Antibody Fv variants against Pandoraea PII uridylyl-transferase

An arginine stands out among the acidic residues of a mostly helical site on the target, PII uridylyl-transferase from Pandoraea. The binder facing it is an antibody Fv. All structures and binding outcomes described here are computed rather than measured.

The target sequence, which may be one domain of the protein: MHGCQLTFYTQQNHRHGHQPVAEWIMSEVRQLGIRGATLFVGTEGIDHVGKRHAARFFELAEQPIEVVLAITDEEAERLLDVIRAQRVHVFYTRFPIEFGMLGDG

The starting design: VH: EVQLVQSGAEVKKPGSSVKVSCKASGYTFKKYFLSWVRQAPGQGLEWMGEIIGKYGTAYYAQKFQGRVTITADESTSTAYMELSSLRSEDTAVYYCAREEIRLGALAYWGQGTLVTVSS VL: NFMLTQPHSVSESPGKTVTISCTRSSGSSESLRIQWYQQRPGSAPTTVIYRNDERPSGVPDRFSGSIDSSSNSASLTISGLKTEDEADYYCQSRASGRTIWVFGGGTKLTVL

A model of the two together, with the target as the first chain:
Amino acid sequence: MHGCQLTFYTQQNHRHGHQPVAEWIMSEVRQLGIRGATLFVGTEGIDHVGKRHAARFFELAEQPIEVVLAITDEEAERLLDVIRAQRVHVFYTRFPIEFGMLGDG
Amino acid sequence: EVQLVQSGAEVKKPGSSVKVSCKASGYTFKKYFLSWVRQAPGQGLEWMGEIIGKYGTAYYAQKFQGRVTITADESTSTAYMELSSLRSEDTAVYYCAREEIRLGALAYWGQGTLVTVSS
Amino acid sequence: NFMLTQPHSVSESPGKTVTISCTRSSGSSESLRIQWYQQRPGSAPTTVIYRNDERPSGVPDRFSGSIDSSSNSASLTISGLKTEDEADYYCQSRASGRTIWVFGGGTKLTVL
């Protein structure tokens, strides 16, 4: 299946109404019936040389968040339409991919 | 079953307005985009605009910007299209149609509403 | 914005194969994403192809779609033509990054 990877980059303290932008995007994804979304909470990969116990540099409110979707172009256009209509300011990237489900039955 | 039932045919004079309704059933009205498409006699399909019921936000084809107003009433699962300053060339069948987002297609259509604009 | 151009009419005999073209105007470099609709007289359109080459449930497999990126065009192919296939056919696409739908002008298919 051909489509795109759509990624939104935001922070825990970046809000739309009463929710973080990332949570709002995930809610809209569910309401539109879009599947294949993953929420990544920004954690830094810390090399465990000498025990790196503080894996994060951000306080909870500034924690970077990525919402990553592997979706059809049609689904991506509609999600972007909703985000534009609600005047949400969020940085995003989009690039073409091939995607599918293995072992689907 | 998804159904879109439109209001009945109308005859209008030039310069007046028409408001066509489209009552939806069989799905969660607010979750889907619903388009208005018209077809003049013997002519092709012409997209006019769309709305998503959750936000009441409408988008219009540039040709119709300023003359068309698309609204929705979520409590009745009904969309409306109002076209003002009618001219004879606005005589057409007006359809509402619901998108199936994953298909990128207008998958469900109303029966159409004939609007005749005559002097 | 772009336009979609279709032949005004095509005809072919029962049992044969017909191809209806849909050419997107120059100035767009996006991947083609074309839907096809069938409209019988007095009826609303129905979808016969979506996403270039996929069929909705209930559409016979004698309906097929294809694209040709080099010519910026799409084709609807109907094999084993039946008299019931006599209808108007429209291609459709959406402009990326815009909330507009573009229909082709339509093609009247006459069987025999």
């Amino acid at each position: 299946m051909h489509g795109c990877q759509l990624t939104f980059y935001t922070q825990q303290n970046h809000r739309h109404g009463h929710q973080p932008v990332a949570e709002w995007i995930m809610s809209e994804v569910r309401q539109l019936g879009i599947r294949g979304a993953t929420l990544f909470v920004g954690t830094e990969g810390i090399d465990h040389v000498g025990k790196r116990h503080a894996a994060r540099f951000f306080e909870l409110a500034e924690q970077p968040i990525e919402v990553v979707l592997a979706i059809t172009d049609e689904e991506a256009e509609r999600l972007l339409d909703v985000i534009r209509a609600q005047r949400v300011h969020v940085f995003y990237t989009r690039f073409p991919i091939e995607f599918g489900m293995l072992g689907d039955g | 079953e998804v159904q879109l039932v439109q209001s009945g045919a109308e005859v209008k004079k030039p310069g007046s307005s028409v408001k066509v309704s489209c009552k939806a059933s069989g799905y969660t009205f607010k979750k889907y985009f619903l388009s208005w498409v018209r077809q003049a006699p013997g002519q092709g399909l012409e997209w006019m605009g769309e709305i998503i019921g959750k936000y009441g936000t409408a988008y219009y084809a540039q040709k119709f910007q300023g003359r068309v107003t698309i609204t929705a009433d979520e409590s009745t699962s009904t969309a409306y299209m109002e076209l003002s300053s009618l001219r004879s060339e606005d005589t057409a069948v007006y359809y509402c149609a619901r998108e199936e987002i994953r298909l990128g297609a207008l998958a469900y259509w109303g029966q159409g509403t004939l609007v005749t604009v005559s002097s | 914005n772009f336009m979609l151009t279709q032949p005004h009419s095509v005809s072919e005999s029962p049992g044969k194969t017909v191809t209806i073209s849909c050419t997107r105007s120059s100035g767009s470099s996006e991947s083609l994403r074309i839907q096809w609709y069938q409209q019988r007289p007095g009826s609303a359109p129905t979808t016969v192809i979506y996403r270039n080459d996929e069929r909705p449930s209930g559409v016979p497999d004698r309906f097929s779609g294809s694209i040709d990126s080099s010519s910026n065009s799409a084709s609807l192919t109907i094999s084993g033509l039946k008299t019931e296939d006599e209808a108007d056919y429209y291609c459709q696409s959406r402009a990326s990054g815009r909330t507009i739908w573009v229909f082709g002008g339509g093609t009247k298919l006459t069987v025999l």

Binder residues are marked HC for heavy chain or LC for light chain, and numbering runs sequentially along each chain rather than following an antibody scheme.

The arginine is target R78. In the starting model, HC E50 and HC E99 form salt bridges with it, while HC F33, HC I101 and LC R94 lie against it. HC residues also reach target E28 and Q31, and the LC loops face the acidic stretch from target D73 to D81. Each variant is made from and compared with the reference, the best design up to that point.

When LC T99->P is introduced, the predicted complex is tighter. The threonine in CDR-L3 rests against target D81, whereas the proline only grazes target R78 and D81. Nearby, the backbone of LC G97 gains a hydrogen bond to target R84. Proline restricts the backbone, so the benefit may come from the shape of the loop more than from direct contact. This variant becomes the reference.

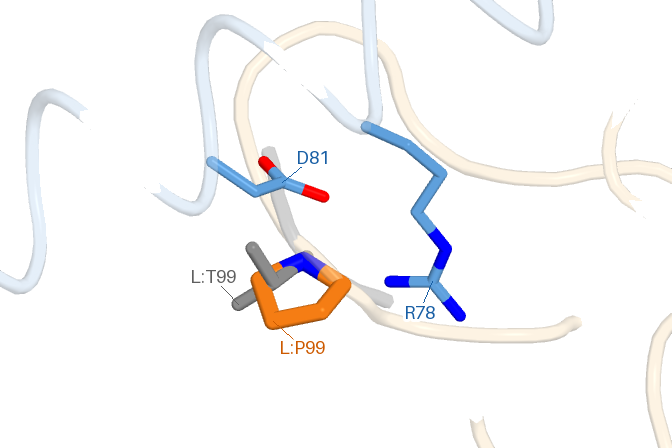
LC T99->P beside target R78 and D81, with the old side chain gray, the new one orange and target residues blue. Only one of the repeated predictions is pictured each time, with dashes for its possible hydrogen bonds; the description keeps to bonds found in a majority of the models.

It seems that HC E50->H, placed in the reference, is highly unfavorable to predicted binding. The glutamate in CDR-H2 forms a salt bridge with target R78, and the histidine variant yields no reliable structure from which to read new contacts. Histidine is mostly neutral, so losing the charge pair is the likely cause. The glutamate stays.

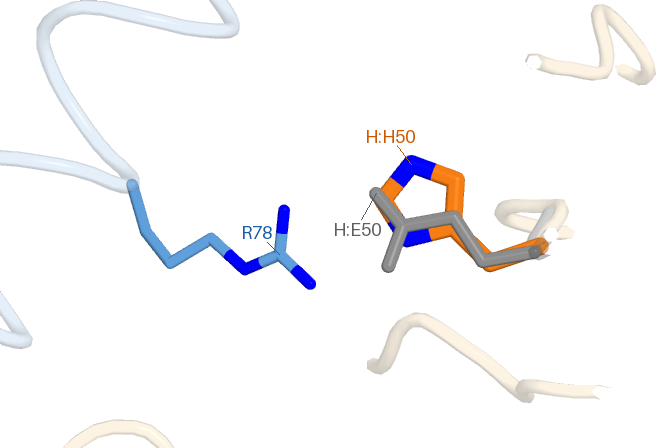
HC E50->H, overlaid on the reference pose, with target R78.

With HC Y55->N and LC R33->H, the binder is predicted to bind far less readily. In the reference, the CDR-H2 tyrosine hydrogen-bonds to target E28 and lies against E28, V82 and Q86. The CDR-L1 arginine touches target D73 and pairs with E74. The variant cannot be placed with confidence. Both replacements shorten the reach, but their effects cannot be separated here, and neither is kept.

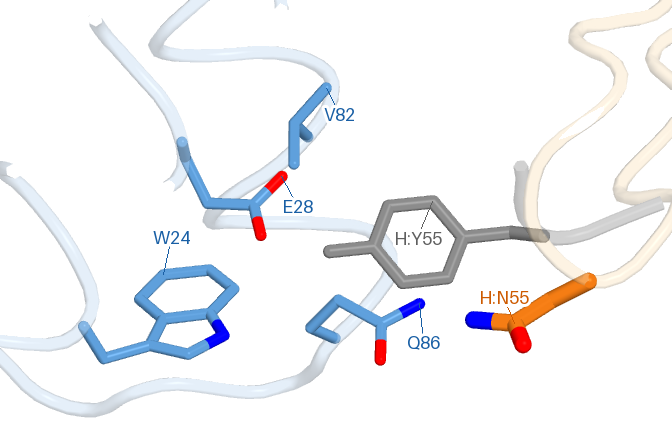
HC Y55->N, overlaid on the reference pose, with target W24, E28, V82 and Q86.

Modeling suggests that, upon HC K31->N and HC I52->L, the binder gains a great deal of affinity. In CDR-H1, asparagine sits against target Q31 as lysine does. In CDR-H2, the faint contact at position 52 moves from target L32 to V82. Around them, HC F33 gains contact with target V82 and HC Y55 hydrogen-bonds to target W24, while HC K54 loses its packing against target Q31. The loops may settle better against the helices, though neither swap can take the credit alone. Both are carried forward.

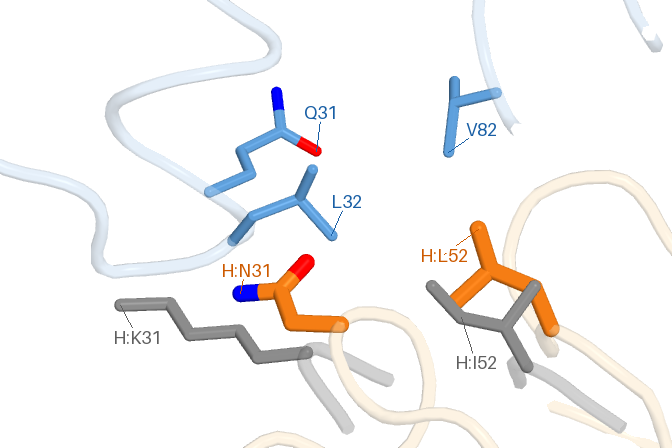
HC K31->N and HC I52->L with target Q31, L32 and V82.

When HC Y55->H and HC E99->D are introduced, the predicted complex is much weaker. The reference tyrosine hydrogen-bonds to target W24 and E28, and the CDR-H3 glutamate pairs with target R78. No dependable pose emerges for the variant. Histidine keeps a ring and aspartate keeps the charge, but both are smaller, and either could fit its partners less well. The reference is unchanged.

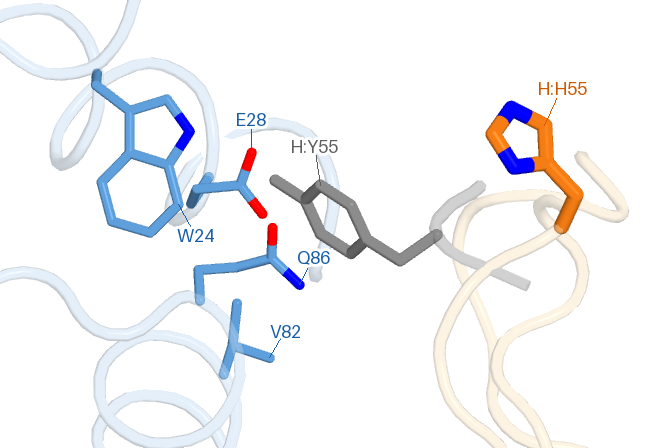
HC Y55->H, overlaid on the reference pose, with target W24, E28, V82 and Q86.

HC K54->R appears favorable to predicted binding. Arginine at this CDR-H2 position keeps the salt bridge to target E28 and lies against target Q31, where lysine makes a hydrogen bond. HC K30 now hydrogen-bonds to Q31 instead, HC E99 adds packing against target R78, and HC R102 pairs with target E75. The bond from HC Y55 to target W24 is lost. The broad guanidinium group may hold the charge pair in a geometry that suits these other contacts. This variant becomes the reference.

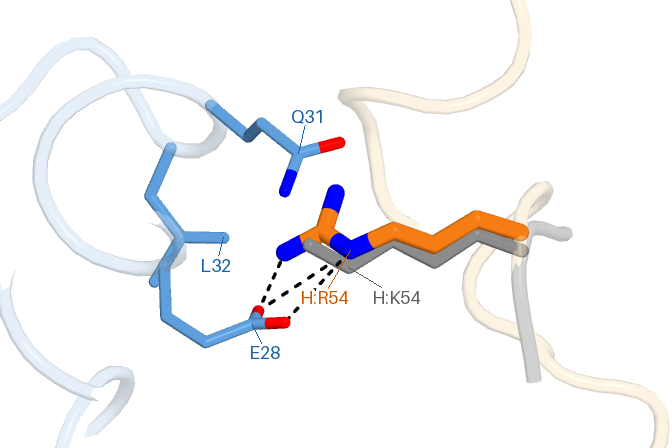
HC K54->R with target E28, Q31 and L32.

Carrying HC I101->V, the binder is expected to bind less readily. The isoleucine in CDR-H3 fits against target L32, E75 and R78. Valine, one carbon smaller, keeps E75 and R78 but no longer reaches L32. That hydrophobic contact probably matters on such a polar surface, and isoleucine stays.

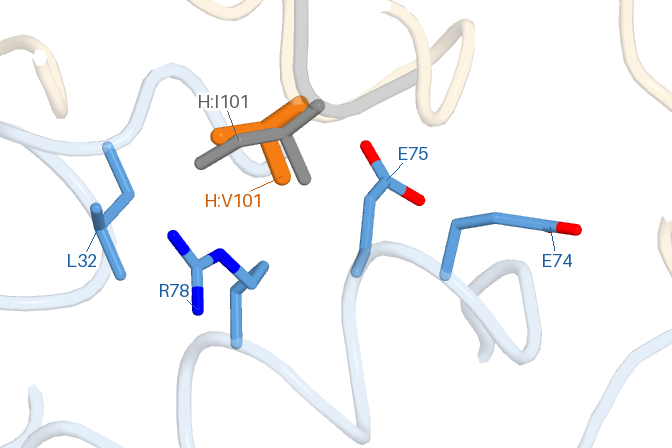
HC I101->V with target L32, E74, E75 and R78.

Modeling suggests that, upon LC R94->G, the binder loses much of its affinity. This CDR-L3 arginine forms a salt bridge with target D81 and lies against target R78 despite their like charges. The glycine variant has no trustworthy pose. Removing the side chain gives up those contacts and may loosen the loop, which apparently outweighs any relief from repulsion. The swap is dropped.

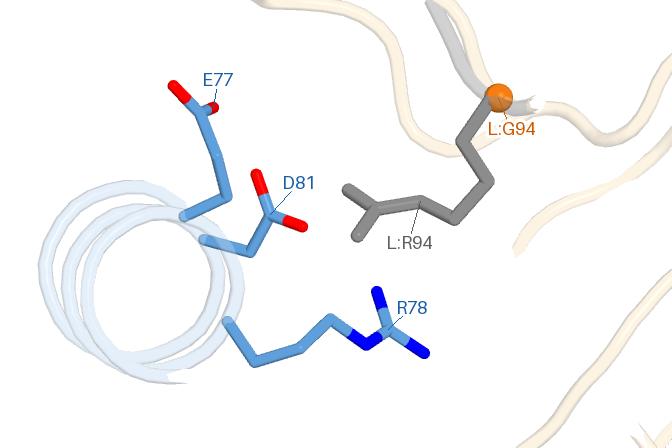
LC R94->G, overlaid on the reference pose, with target E77, R78 and D81.

When HC N31->T is introduced, the modeled complex is weaker. In the current reference, this CDR-H1 asparagine both touches target Q31 and hydrogen-bonds to its backbone. Threonine keeps the touch without the bond, and HC K30 also loses its hydrogen bond to Q31. The amide probably reaches the backbone where the shorter hydroxyl side chain cannot. Asparagine is retained.

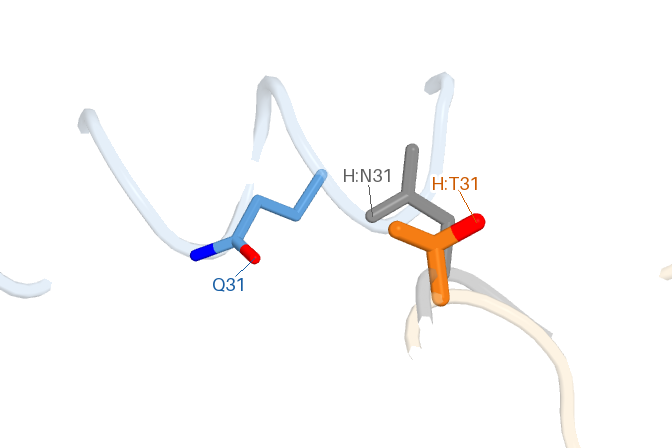
HC N31->T with target Q31.

It seems that HC F33->E is strongly unfavorable to computed binding. The CDR-H1 phenylalanine covers target R78 and V82, and the glutamate variant cannot be reliably positioned. An acid might look like a natural partner for R78, but HC E50 and HC E99 already fill that role. The swap probably crowds negative charges together while removing a nonpolar surface, and it is not kept.

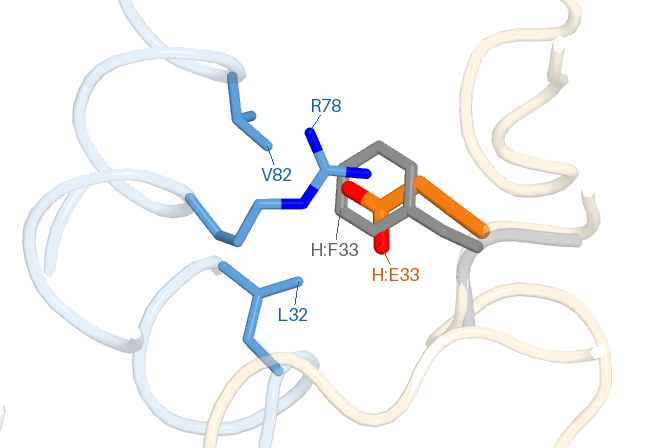
HC F33->E, overlaid on the reference pose, with target L32, R78 and V82.

With LC R51->K, the binder is predicted to bind about as before. Either side chain rests against target E74 from CDR-L2. Elsewhere, LC R33 gains a salt bridge to target E77 and loses contact with target D73, while the LC G97 backbone loses its bond to E77. With the positive charge preserved, these shifts may simply balance. The reference keeps arginine.

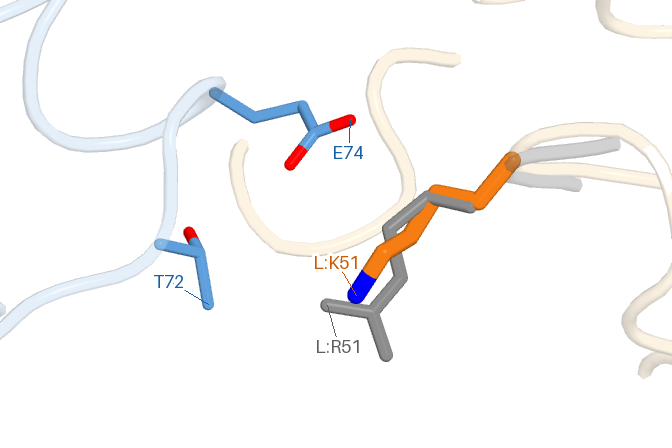
LC R51->K with target T72 and E74.

Modeling suggests that, upon LC G97->E, the binder roughly retains its affinity. The glycine backbone in CDR-L3 hydrogen-bonds to target E77 and R84, whereas glutamate only brushes R84. LC S96 trades its hydrogen bond to E77 for packing, and HC K30 loses its bond to target Q31. LC R33 may compensate, since it gains a salt bridge to target E77 and packing against E74. The swap is not carried forward.

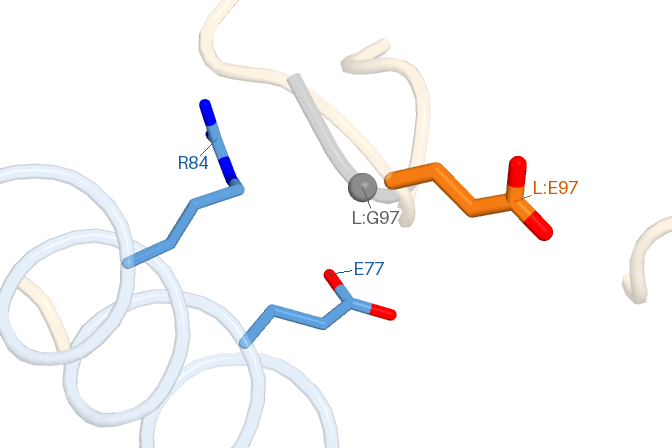
LC G97->E with target E77 and R84.

When HC N31->W and HC E99->D are introduced, the predicted complex is far weaker. Tryptophan still touches and hydrogen-bonds to target Q31, though no longer to its backbone, and aspartate keeps the salt bridge to target R78 without the packing. HC E50 ends up near the like charge of target D81, HC K30 loses its bond to target Q31, and HC Y59 gains contact with target A85. A bulky ring or a shorter acid could each shift the interface, so the loss cannot be assigned to one. Neither is kept.

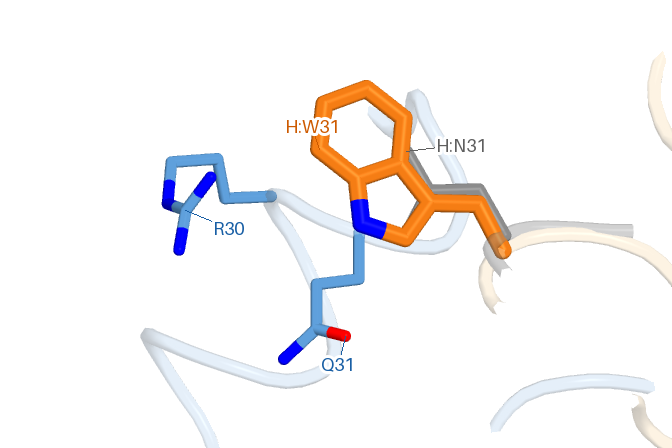
HC N31->W with target R30 and Q31.

HC Y55->N, placed alone in the reference, appears very unfavorable to predicted binding. Tyrosine hydrogen-bonds to target E28 and lies against E28 and Q86, while asparagine makes no lasting contact with the target. The bond from HC K30 to target Q31 also goes. Asparagine is probably too short to span the gap, and this swap could have been enough to cause the earlier loss alongside LC R33->H. Tyrosine stays.

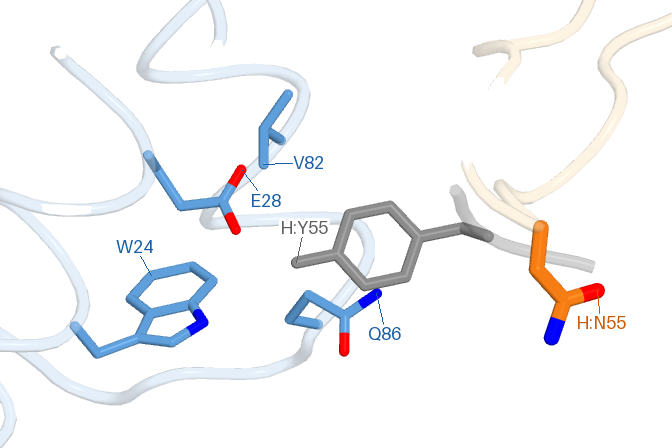
HC Y55->N with target W24, E28, V82 and Q86.

Given HC Y55->L and LC R94->L, the binder is expected to bind much less readily. The model offers no convincing pose. Leucine can supply neither the tyrosine's hydrogen bond to target E28 nor the arginine's salt bridge to target D81. Nonpolar bulk seems a poor substitute at one or both positions, and the reference stands.

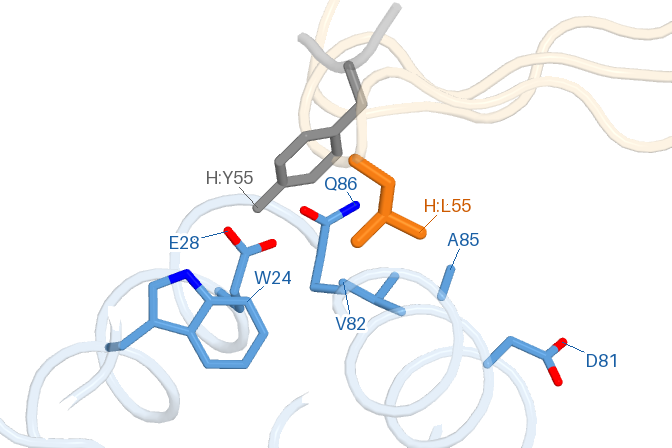
HC Y55->L, overlaid on the reference pose, with target W24, E28, D81, V82, A85 and Q86.

The best design overall carries LC T99->P, HC K31->N, HC I52->L and HC K54->R. It is predicted to bind far better than the start, with moderate confidence in the modeled interface.

Its sequence: VH: EVQLVQSGAEVKKPGSSVKVSCKASGYTFKNYFLSWVRQAPGQGLEWMGEILGRYGTAYYAQKFQGRVTITADESTSTAYMELSSLRSEDTAVYYCAREEIRLGALAYWGQGTLVTVSS VL: NFMLTQPHSVSESPGKTVTISCTRSSGSSESLRIQWYQQRPGSAPTTVIYRNDERPSGVPDRFSGSIDSSSNSASLTISGLKTEDEADYYCQSRASGRPIWVFGGGTKLTVL

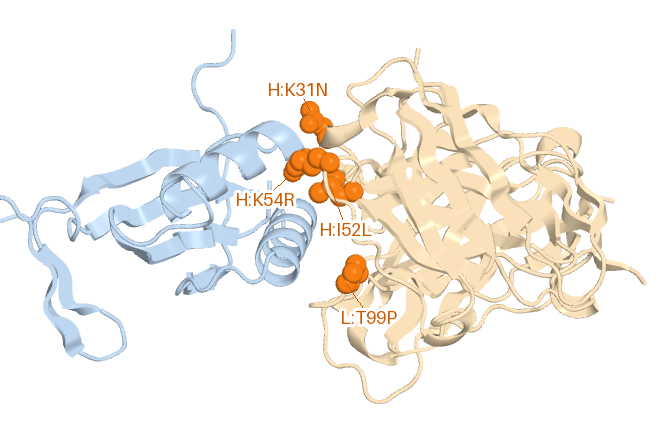
The whole final complex, with the target pale blue, the binder pale orange and side chains that differ from the start as orange spheres.

The predictions favor a binder that surrounds target R78 with both charge and packing: glutamates at HC 50 and HC 99, phenylalanine at HC 33, and an isoleucine at HC 101 that also reaches target L32. The case for glutamate over aspartate at HC 99 rests only on paired swaps. Toward target E28 and Q31, they favor tyrosine at HC 55, arginine at HC 54 and asparagine at HC 31, accompanied by leucine at HC 52, whose own contribution is unknown. Along the acidic stretch, they favor arginine at LC 94 to pair with target D81, and proline at LC 99, perhaps for loop shape. LC 51 tolerates lysine and LC 97 tolerates glutamate, with no predicted gain. The changes to avoid are removing the charge partners of target R78 and D81, putting an acid in place of the HC 33 ring, and shortening the side chains at HC 55 and HC 101.